# Mutating a nanobody against XisI

The surface of XisI protein from Thiothrix subterranea that this nanobody covers is built from strands and neighbouring loops. It combines exposed tryptophans and aliphatic side chains with a run of mostly acidic loop residues. Nothing here is tested at the bench: all structures and all effects on binding are a model's predictions.

Target sequence: METPVAFYQRCIKQILSKYGTLKTDDSETELIFDDERMRYLVMWLGWRGHKRIHECAIHIDIVDEQIVIQWNDTEELLDETLMEMGVPKTAICLGTIPPEFRAATLPEESSLYQKAA

Starting nanobody (VHH): QVQLQESGGGLVQPGGSLRLSCAASGTGASGNGKGWYRQAPGKERELVASITSSDLTVYAESVEGRFTISRDNVKNTLYLQMNSLKPEDTAMYYCRDFKYESWGQGTQVTVSS

Structure prediction before any mutation:
């Protein structure tokens, strides 16, 4: 029997693994999966001339049995893909919106997520 | 909050060109990675082109060599130059901000003789 957290870990790693062989003229990816700490990253590493490229492309954590999208600088529709794989929408949080903006911006409590199209 | 406004769509003959613009405004709009997506009637939305916060670009195979994504960080505007347009490029084109996962309302591109 797969726990919700184990299921989320499998889904996250499946999505991020497609980036494992991506290359551009200037960069390539490095996958960092830490199942013990429940931290999952895709990094862009490379060189543009003499300038070092070292940037986070995707950063996802699992915190308190929720998937927190801490950073996405890619075309991947992370929340939609996770939902298509069976992750409940209520288990997905967008971590890039500051809490004070979420609490202050609407009379309704829509500040936990920014909905995908 | 980031607001996105697409423009530049229209009707064009095959082989023609269009340039789409996406003006971004609001708190935190500057410098984020962004992308262009399109959806034709009866089809799922698909990536057309994207550009990261560090100007790394990705193109769909169907548009590579014909379309060019770019941006102007002073104007907070994303562009899509579309050359050698084909009828299969007909779709509603959407701009997306990756950090806030927000979408514009779309601009229609129609390629027909």
């Amino acid at each position: 029997m797969e726990t919700p957290v184990a299921f989320y870990q499998r889904c996250i790693k499946q999505i991020l693994s497609k980036y494992g062989t991506l290359k551009t003229d200037d960069s390539e990816t490095e996958l960092i999966f830490d199942d013990e700490r429940m931290r999952y990253l895709v990094m862009w590493l490379g060189w543009r001339g003499h300038k070092r490229i070292h940037e986070c492309a995707i950063h996802i954590d699992i915190v308190d049995e929720q998937i927190v999208i801490q950073w996405n600088d890619t075309e991947e529709l992370l929340d939609e893909t996770l939902m298509e794989m069976g992750v409940p929408k209520t288990a997905i949080c967008l971590g890039t919106i500051p809490p004070e903006f979420r609490a202050a911006t609407l009379p309704e409590e829509s500040s936990l997520y920014q909905k995908a199209a | 909050q980031v607001q996105l406004q697409e423009s530049g769509g229209g009707l064009v003959q095959p082989g023609g060109s269009l340039r789409l613009s996406c003006a971004a405004s609001g708190t935190g709009a500057s410098g984020n990675g962004k992308g262009w997506y399109r959806q034709a009637p009866g089809k799922e939305r698909e990536l057309v082109a994207s550009i990261t916060s560090s100007d790394l670009t990705v193109y769909a195979e169907s548009v590579e060599g014909r379309f060019t994504i770019s941006r102007d960080n002073v104007k907070n505007t994303l562009y899509l130059q579309m050359n050698s347009l084909k009828p299969e490029d007909t779709a509603m084109y959407y701009c997306r901000d990756f950090k806030y996962e927000s979408w514009g309302q779309g601009t229609q591109v129609t390629v027909s003789s």

Residues are numbered sequentially along each chain, not by an antibody scheme. At the start, the binder's CDR2 lies against target W44, E55 and D73. Its CDR3 reaches from the target's D73–L77 loop to W71, L94 and T96, and its framework adds contacts with target E75 and L77. Each variant is made from the working design, the best so far, and is compared with it. Mutations always refer to the binder.

## 1. G33Y

G33Y, in CDR1, is less likely to bind, by the model. The glycine only grazes target D73, and with tyrosine the binder has no reliable placement. A large ring may not fit so near the target loop, though there are no dependable new contacts to check this against. The starting sequence remains the working design.

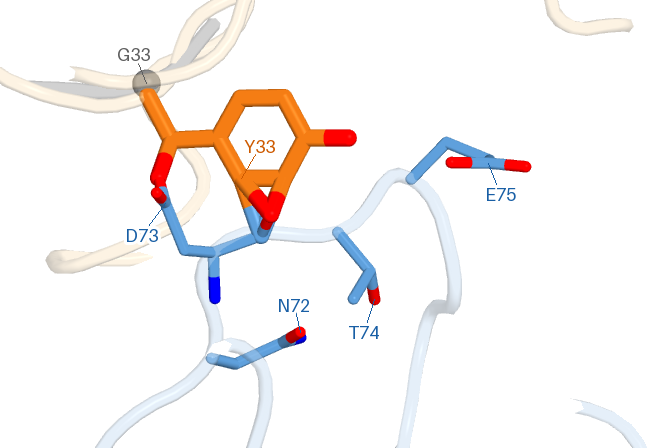
G33Y beside target N72, D73, T74 and E75, with the old side chain in gray, the new one in orange and target residues in blue. Throughout, dashed lines are the polar contacts of just the one model drawn; the text counts only contacts that most of the models share.

## 2. G33S

The calculation disfavors G33S. Serine is far smaller than tyrosine and could in principle hydrogen bond to target D73, yet the model again cannot settle on a binding arrangement. This suggests that the position needs either the empty space or the backbone freedom that glycine provides. G33 stays.

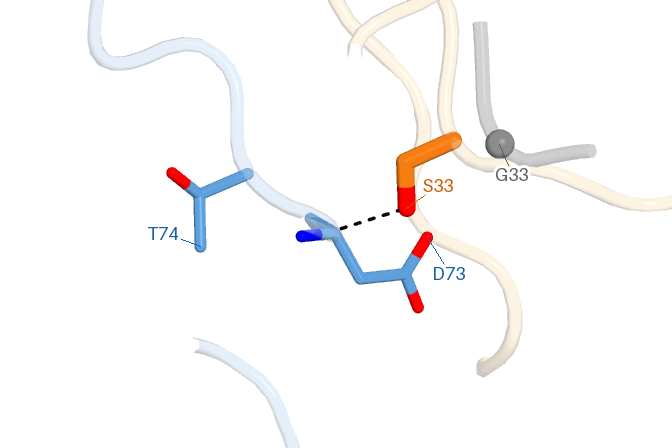
G33S with target D73 and T74.

## 3. T52N

T52N, in CDR2, is favored by the calculation. Threonine makes only marginal contact with target D73, whereas asparagine rests against it. Elsewhere, binder R45 gains a salt bridge with target E80, and binder Y100 meets target I97. A polar side chain without threonine's branch next to the backbone may sit more easily beside the aspartate. T52N enters the working design.

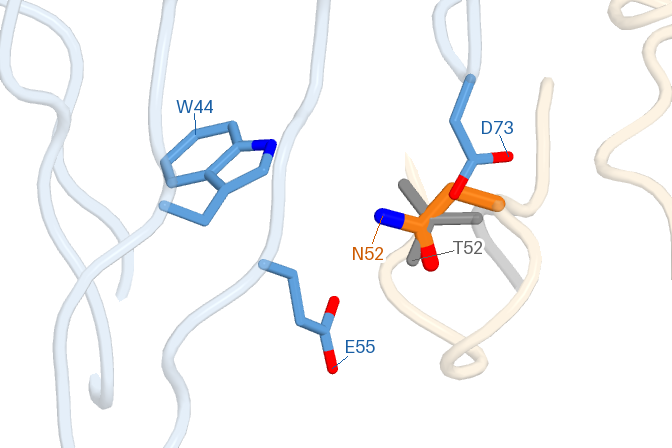
T52N with target W44, E55 and D73.

## 4. S54L

With S54L, also in CDR2, the nanobody is more likely to bind, by the model. Serine hydrogen bonds to target E55. Leucine gives up that bond but nestles against target W44, I53 and E55, while the backbone hydrogen bond to target R48 persists. Covering the nonpolar tryptophan and isoleucine plausibly repays the lost polar contact.

The binder also shifts on the target. Its R96 gains hydrogen bonds to the backbone of target T74 and E75, and its E101 gains one to target N72. Salt bridges from binder R45 to target E80 and from binder R96 to target D79 disappear, as does the side-chain contact of binder K99 with target T96. The benefit may therefore extend beyond the leucine's own contacts. The working design is now T52N/S54L.

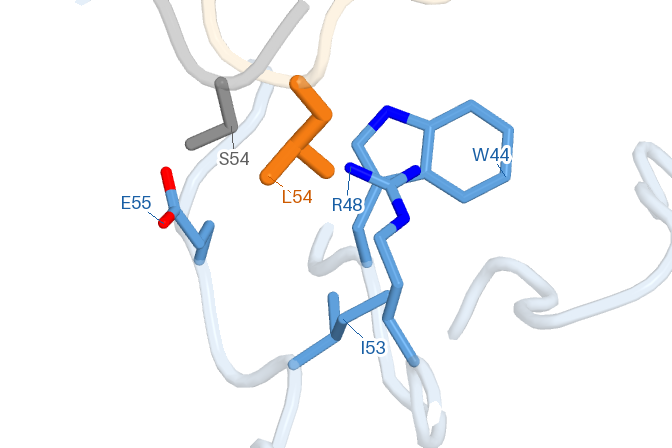
S54L with target W44, R48, I53 and E55.

## 5. F98Y

F98Y, in CDR3, is disfavored by the calculation. Both rings lie along target D73, T74 and E75, so the contacts do not explain the difference. One possibility is that the added hydroxyl sheds water without finding a partner. F98 is retained.

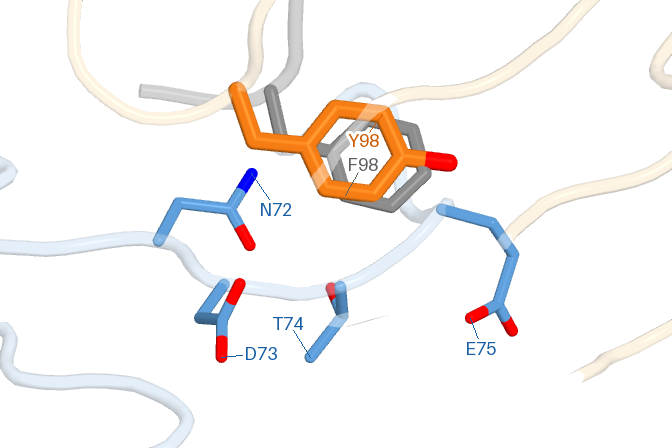
F98Y with target N72, D73, T74 and E75.

## 6. N52I

The model makes N52I, in CDR2, much less likely to bind. In the current pose the asparagine only brushes target W44 and D73, yet isoleucine leaves no trustworthy complex. Isoleucine branches next to the backbone, like the original threonine, and is also wholly nonpolar. Either feature could be awkward beside the aspartate or within the binder's own loop. N52 stays.

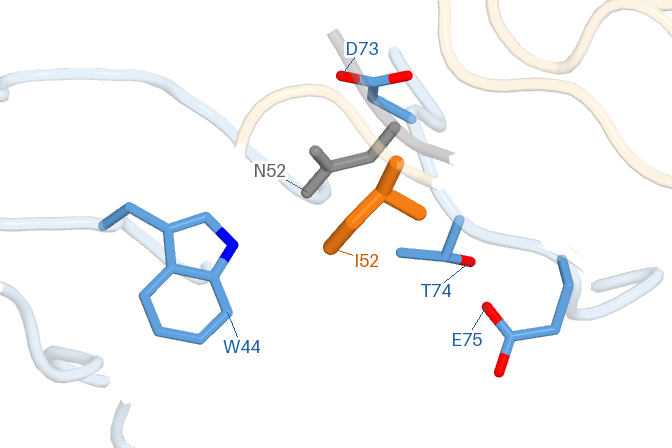
N52I with target W44, D73, T74 and E75.

## 7. L54D

The calculation disfavors L54D, in CDR2. Aspartate forms a salt bridge with target R48, but it abandons the leucine's contacts with target W44 and I53 and brings a negative charge up against target E55.

The salt bridges of binder R45 and R96 return, and binder K99 gains a backbone hydrogen bond with target N72. Meanwhile, the hydrogen bonds that binder R96 and E101 acquired with S54L are lost. Nonpolar cover seems to be worth more here than salt bridges that come with a nearby repulsion. L54 is kept.

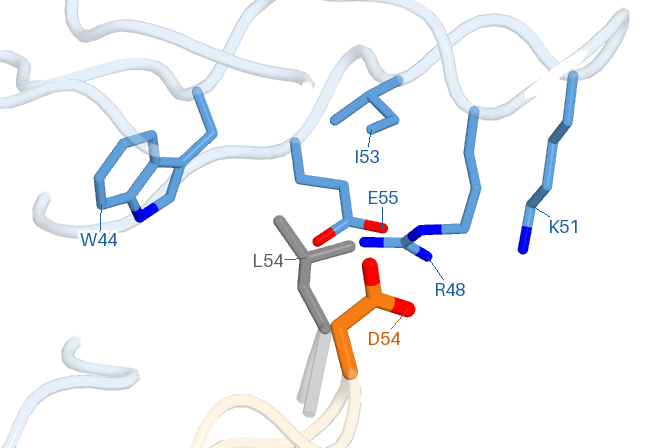
L54D with target W44, R48, K51, I53 and E55.

## 8. S50N

S50N, in CDR2, is strongly disfavored by the calculation. The serine sits just within reach of target E75, and with asparagine the model finds no convincing placement. Binder Y37 and L47 also meet that glutamate, so a longer side chain may crowd an already occupied spot. The working design keeps S50.

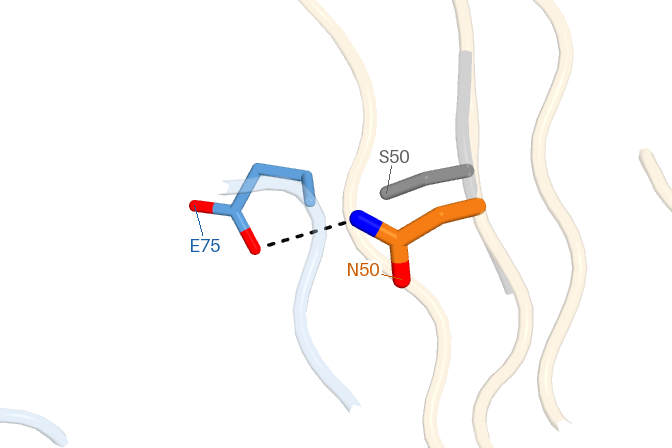
S50N with target E75.

## 9. L56P

By the model, L56P in CDR2 is far less likely to bind. Leucine leans on target T24 and W44, while the proline variant has no well-defined pose. Proline has less reach, restricts the backbone and removes an amide hydrogen, so it could both lose the nonpolar contact and distort the loop. It is not adopted.

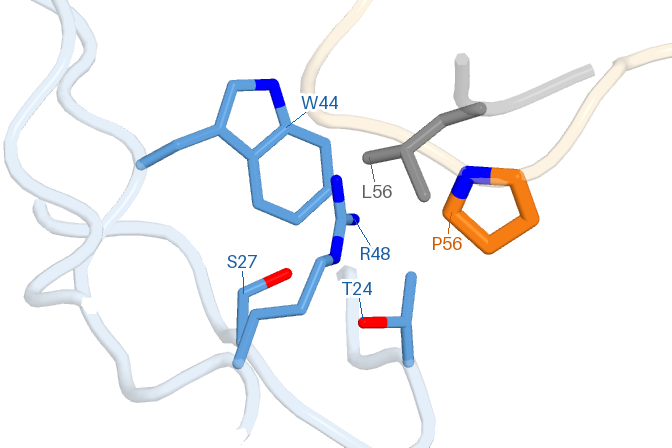
L56P, laid onto the earlier design's pose, with target T24, S27, W44 and R48.

## 10. G33A

The calculation weighs heavily against G33A, in CDR1. In the working design, the glycine backbone now hydrogen bonds to target D73, and adding just a methyl group leaves the binder's position uncertain. Tyrosine, serine and alanine all fare worse despite their different chemistry. The likely requirement is the absence of a side chain, which lets the backbone bend or approach closely. G33 remains.

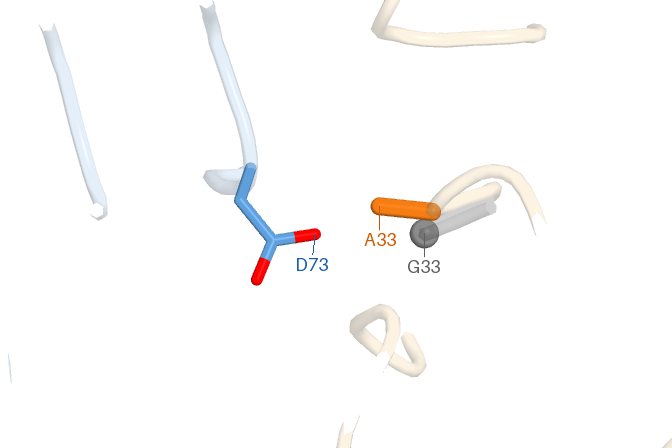
G33A with target D73.

## 11. L56F

L56F, in CDR2, is about as likely to bind as the working design, by the model. Phenylalanine meets the same target residues as leucine, T24 and W44. The site appears to accept either an aliphatic or an aromatic group, with no reward for extra size. L56 stays in place.

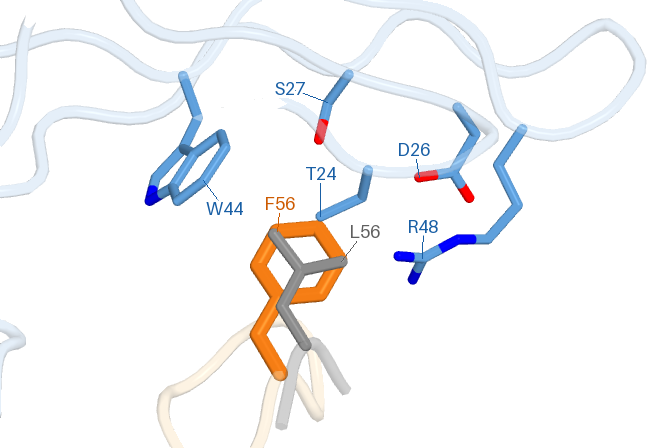
L56F with target T24, D26, S27, W44 and R48.

## 12. S53R

The calculation favors S53R, in CDR2. Serine hydrogen bonds to target E55 and D73 through its hydroxyl. Arginine instead forms a salt bridge with E55 and lies against target W71 and D73, preserving the backbone hydrogen bond to D73. Its flat, positively charged end plausibly suits a site where acids flank an aromatic ring. The working design becomes T52N/S53R/S54L.

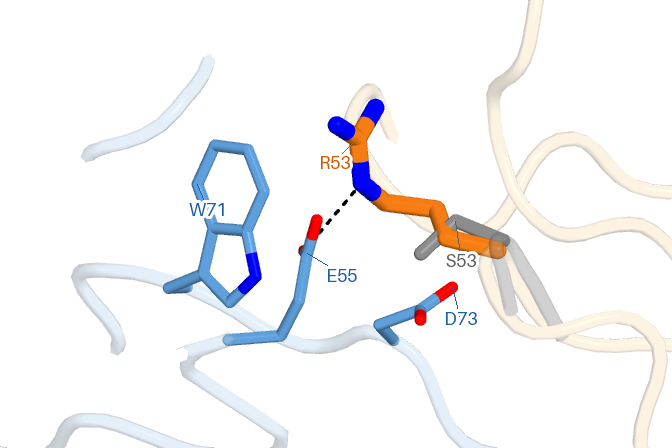
S53R with target E55, W71 and D73.

## 13. R53K

R53K, at the same CDR2 position, is much less likely to bind, by the model. Lysine makes salt bridges with target E55 and D73, but loses the contact with target W71 and the backbone hydrogen bond to D73. Other contacts go too: binder Q1 with target F101, binder L54 with target E55, and binder R96 with the backbone of target E76. Positive charge alone seems insufficient, and arginine's shape probably matters. R53 is kept.

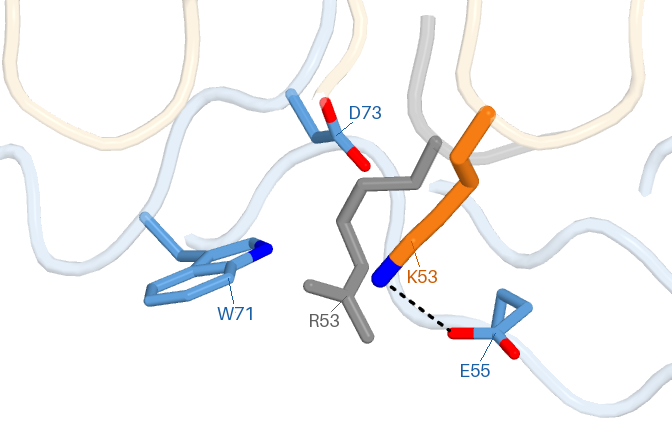
R53K with target E55, W71 and D73.

## 14. R53Y

R53Y, in CDR2, is strongly disfavored by the calculation. Tyrosine settles against target W44 and E55, without arginine's salt bridge or its hold on target W71 and D73. Binder L54 loses contact with target E55, and binder R96 and K99 lose their hydrogen bonds to target E76 and T96, respectively. A flat group without the charge appears to be no substitute either. The working design is unchanged.

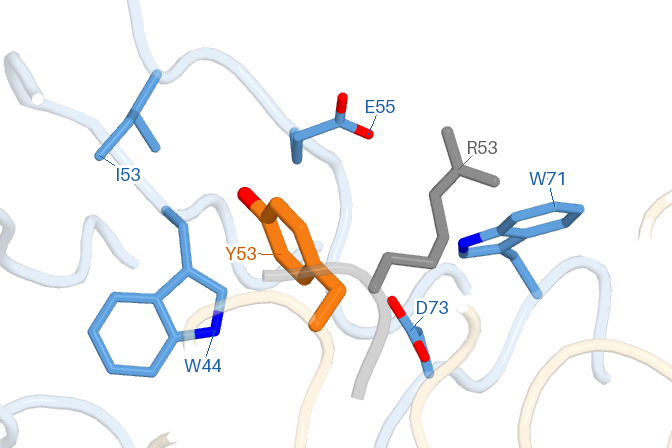
R53Y with target W44, I53, E55, W71 and D73.

## 15. Y100N

The model rates Y100N, in CDR3, less likely to bind. Tyrosine rests on target T96, while the smaller asparagine only skims target I97. Binder V58 gains contact with target E75, but binder Q1 leaves target F101, and the hydrogen bonds from binder G33 to target D73 and binder R96 to target E76 vanish. The ring may help steady the whole arrangement. Y100 is retained.

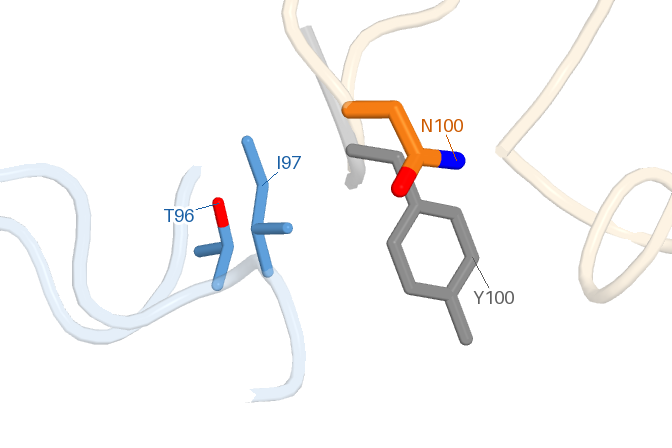
Y100N with target T96 and I97.

## 16. A29S

A29S, in CDR1, is neither favored nor disfavored by the calculation. Neither alanine nor serine keeps a lasting contact with the target, so the added hydroxyl presumably has nothing there to engage. A29 stays.

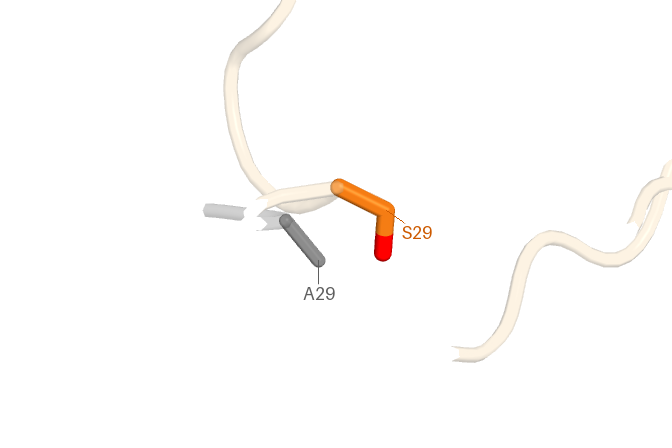
A29S, with no target residue close enough to be drawn.

## 17. G31N

G31N, in CDR1, leaves the predicted likelihood of binding about the same. The position has no persistent target contact before or after, and the loss of binder Q1's contact with target F101 carries no evident cost. Unlike binder G33, this glycine tolerates a side chain, probably because it lies away from the interface. The mutation is not carried forward.

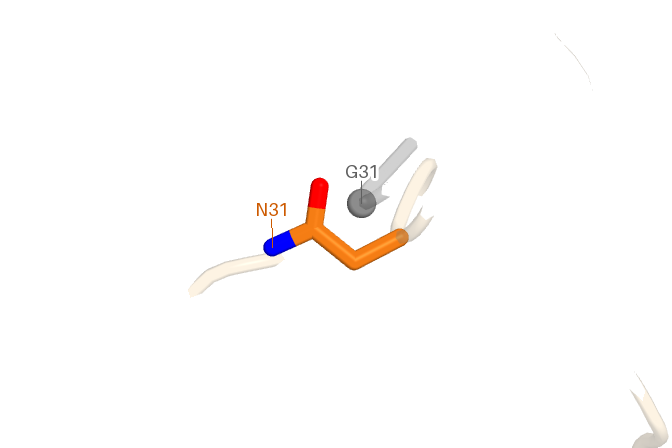
G31N, with no target residue near enough to be shown.

## 18. R53A

The calculation strongly disfavors R53A, in CDR2. Alanine retains only a faint contact with target D73, losing the salt bridge with target E55, the contact with target W71 and the backbone hydrogen bond. Together with the lysine and tyrosine variants, this suggests that arginine contributes charge, reach and shape in combination. R53 remains.

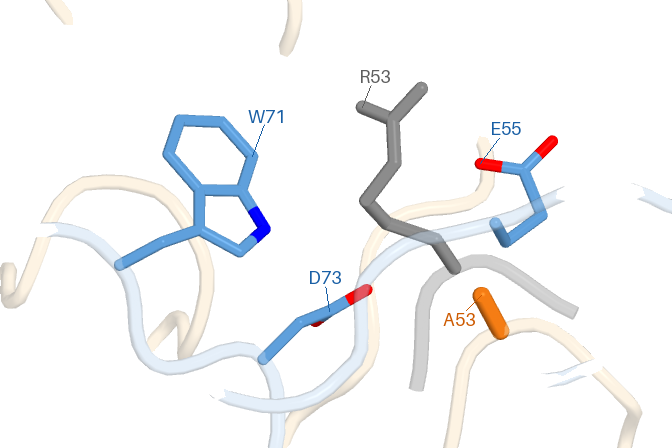
R53A with target E55, W71 and D73.

## 19. F98H

By the model, F98H in CDR3 is roughly as likely to bind as the working design. Histidine keeps the contacts with target D73 and T74, loses the one with E75, and adds a hydrogen bond to the T74 backbone. Binder R96 loses its hydrogen bonds to target E75 and E76, and binder Q1 parts from target F101. The new bond may offset these losses. F98 is kept.

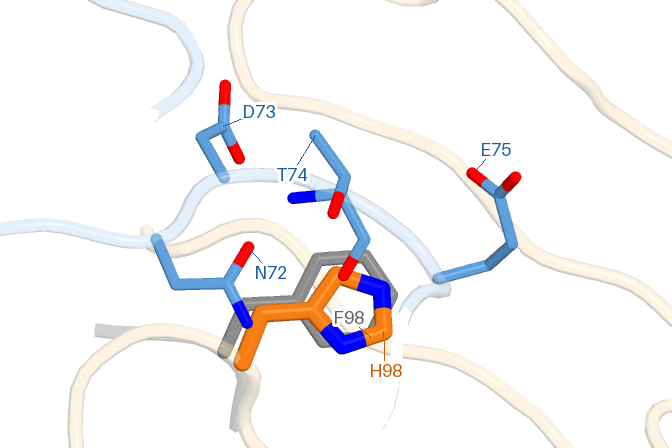
F98H with target N72, D73, T74 and E75.

## The final design

The best design overall is T52N/S53R/S54L, with all three mutations in CDR2. By the model it is far more likely to bind than the starting nanobody, although its predicted interface is only moderately confident.

Final sequence: QVQLQESGGGLVQPGGSLRLSCAASGTGASGNGKGWYRQAPGKERELVASINRLDLTVYAESVEGRFTISRDNVKNTLYLQMNSLKPEDTAMYYCRDFKYESWGQGTQVTVSS

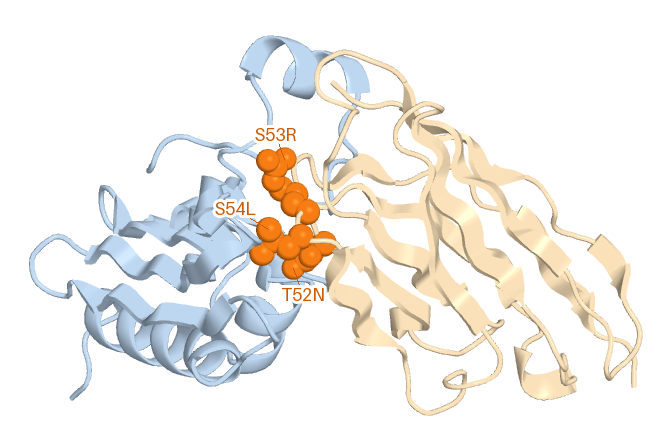
The whole final complex, with the target in pale blue, the binder in pale orange and the side chains that differ from the start as orange spheres.

## What this target wants from a binder

In CDR2, the predictions favor arginine at binder position 53, pairing with target E55 while lying against W71 and D73. Beside it, they prefer leucine at 54 to cover target W44 and I53, and leucine or phenylalanine at 56 against target T24 and W44. Asparagine is the best residue tried at 52.

In CDR3, they favor phenylalanine or histidine at 98, along the target's acidic loop, and tyrosine over asparagine at 100, against target T96. The modelled interface also draws on binder R96, which hydrogen bonds to the backbone of target T74, E75 and E76, on binder K99 and E101, and on framework Y37, L47 and W103 around target E75 and L77. Those positions are not varied, so their preferences are unknown.

The predictions argue against adding a side chain at binder G33 or enlarging S50 to asparagine. They also disfavor isoleucine at 52, lysine, tyrosine or alanine at 53, aspartate at 54, proline at 56 and tyrosine at 98. The changes tried at 29 and 31, away from the target, make little difference. Overall, the calculation favors a well-fitted arginine among the target's acids, nonpolar cover for its W44 patch, and room for the binder's backbone to approach target D73.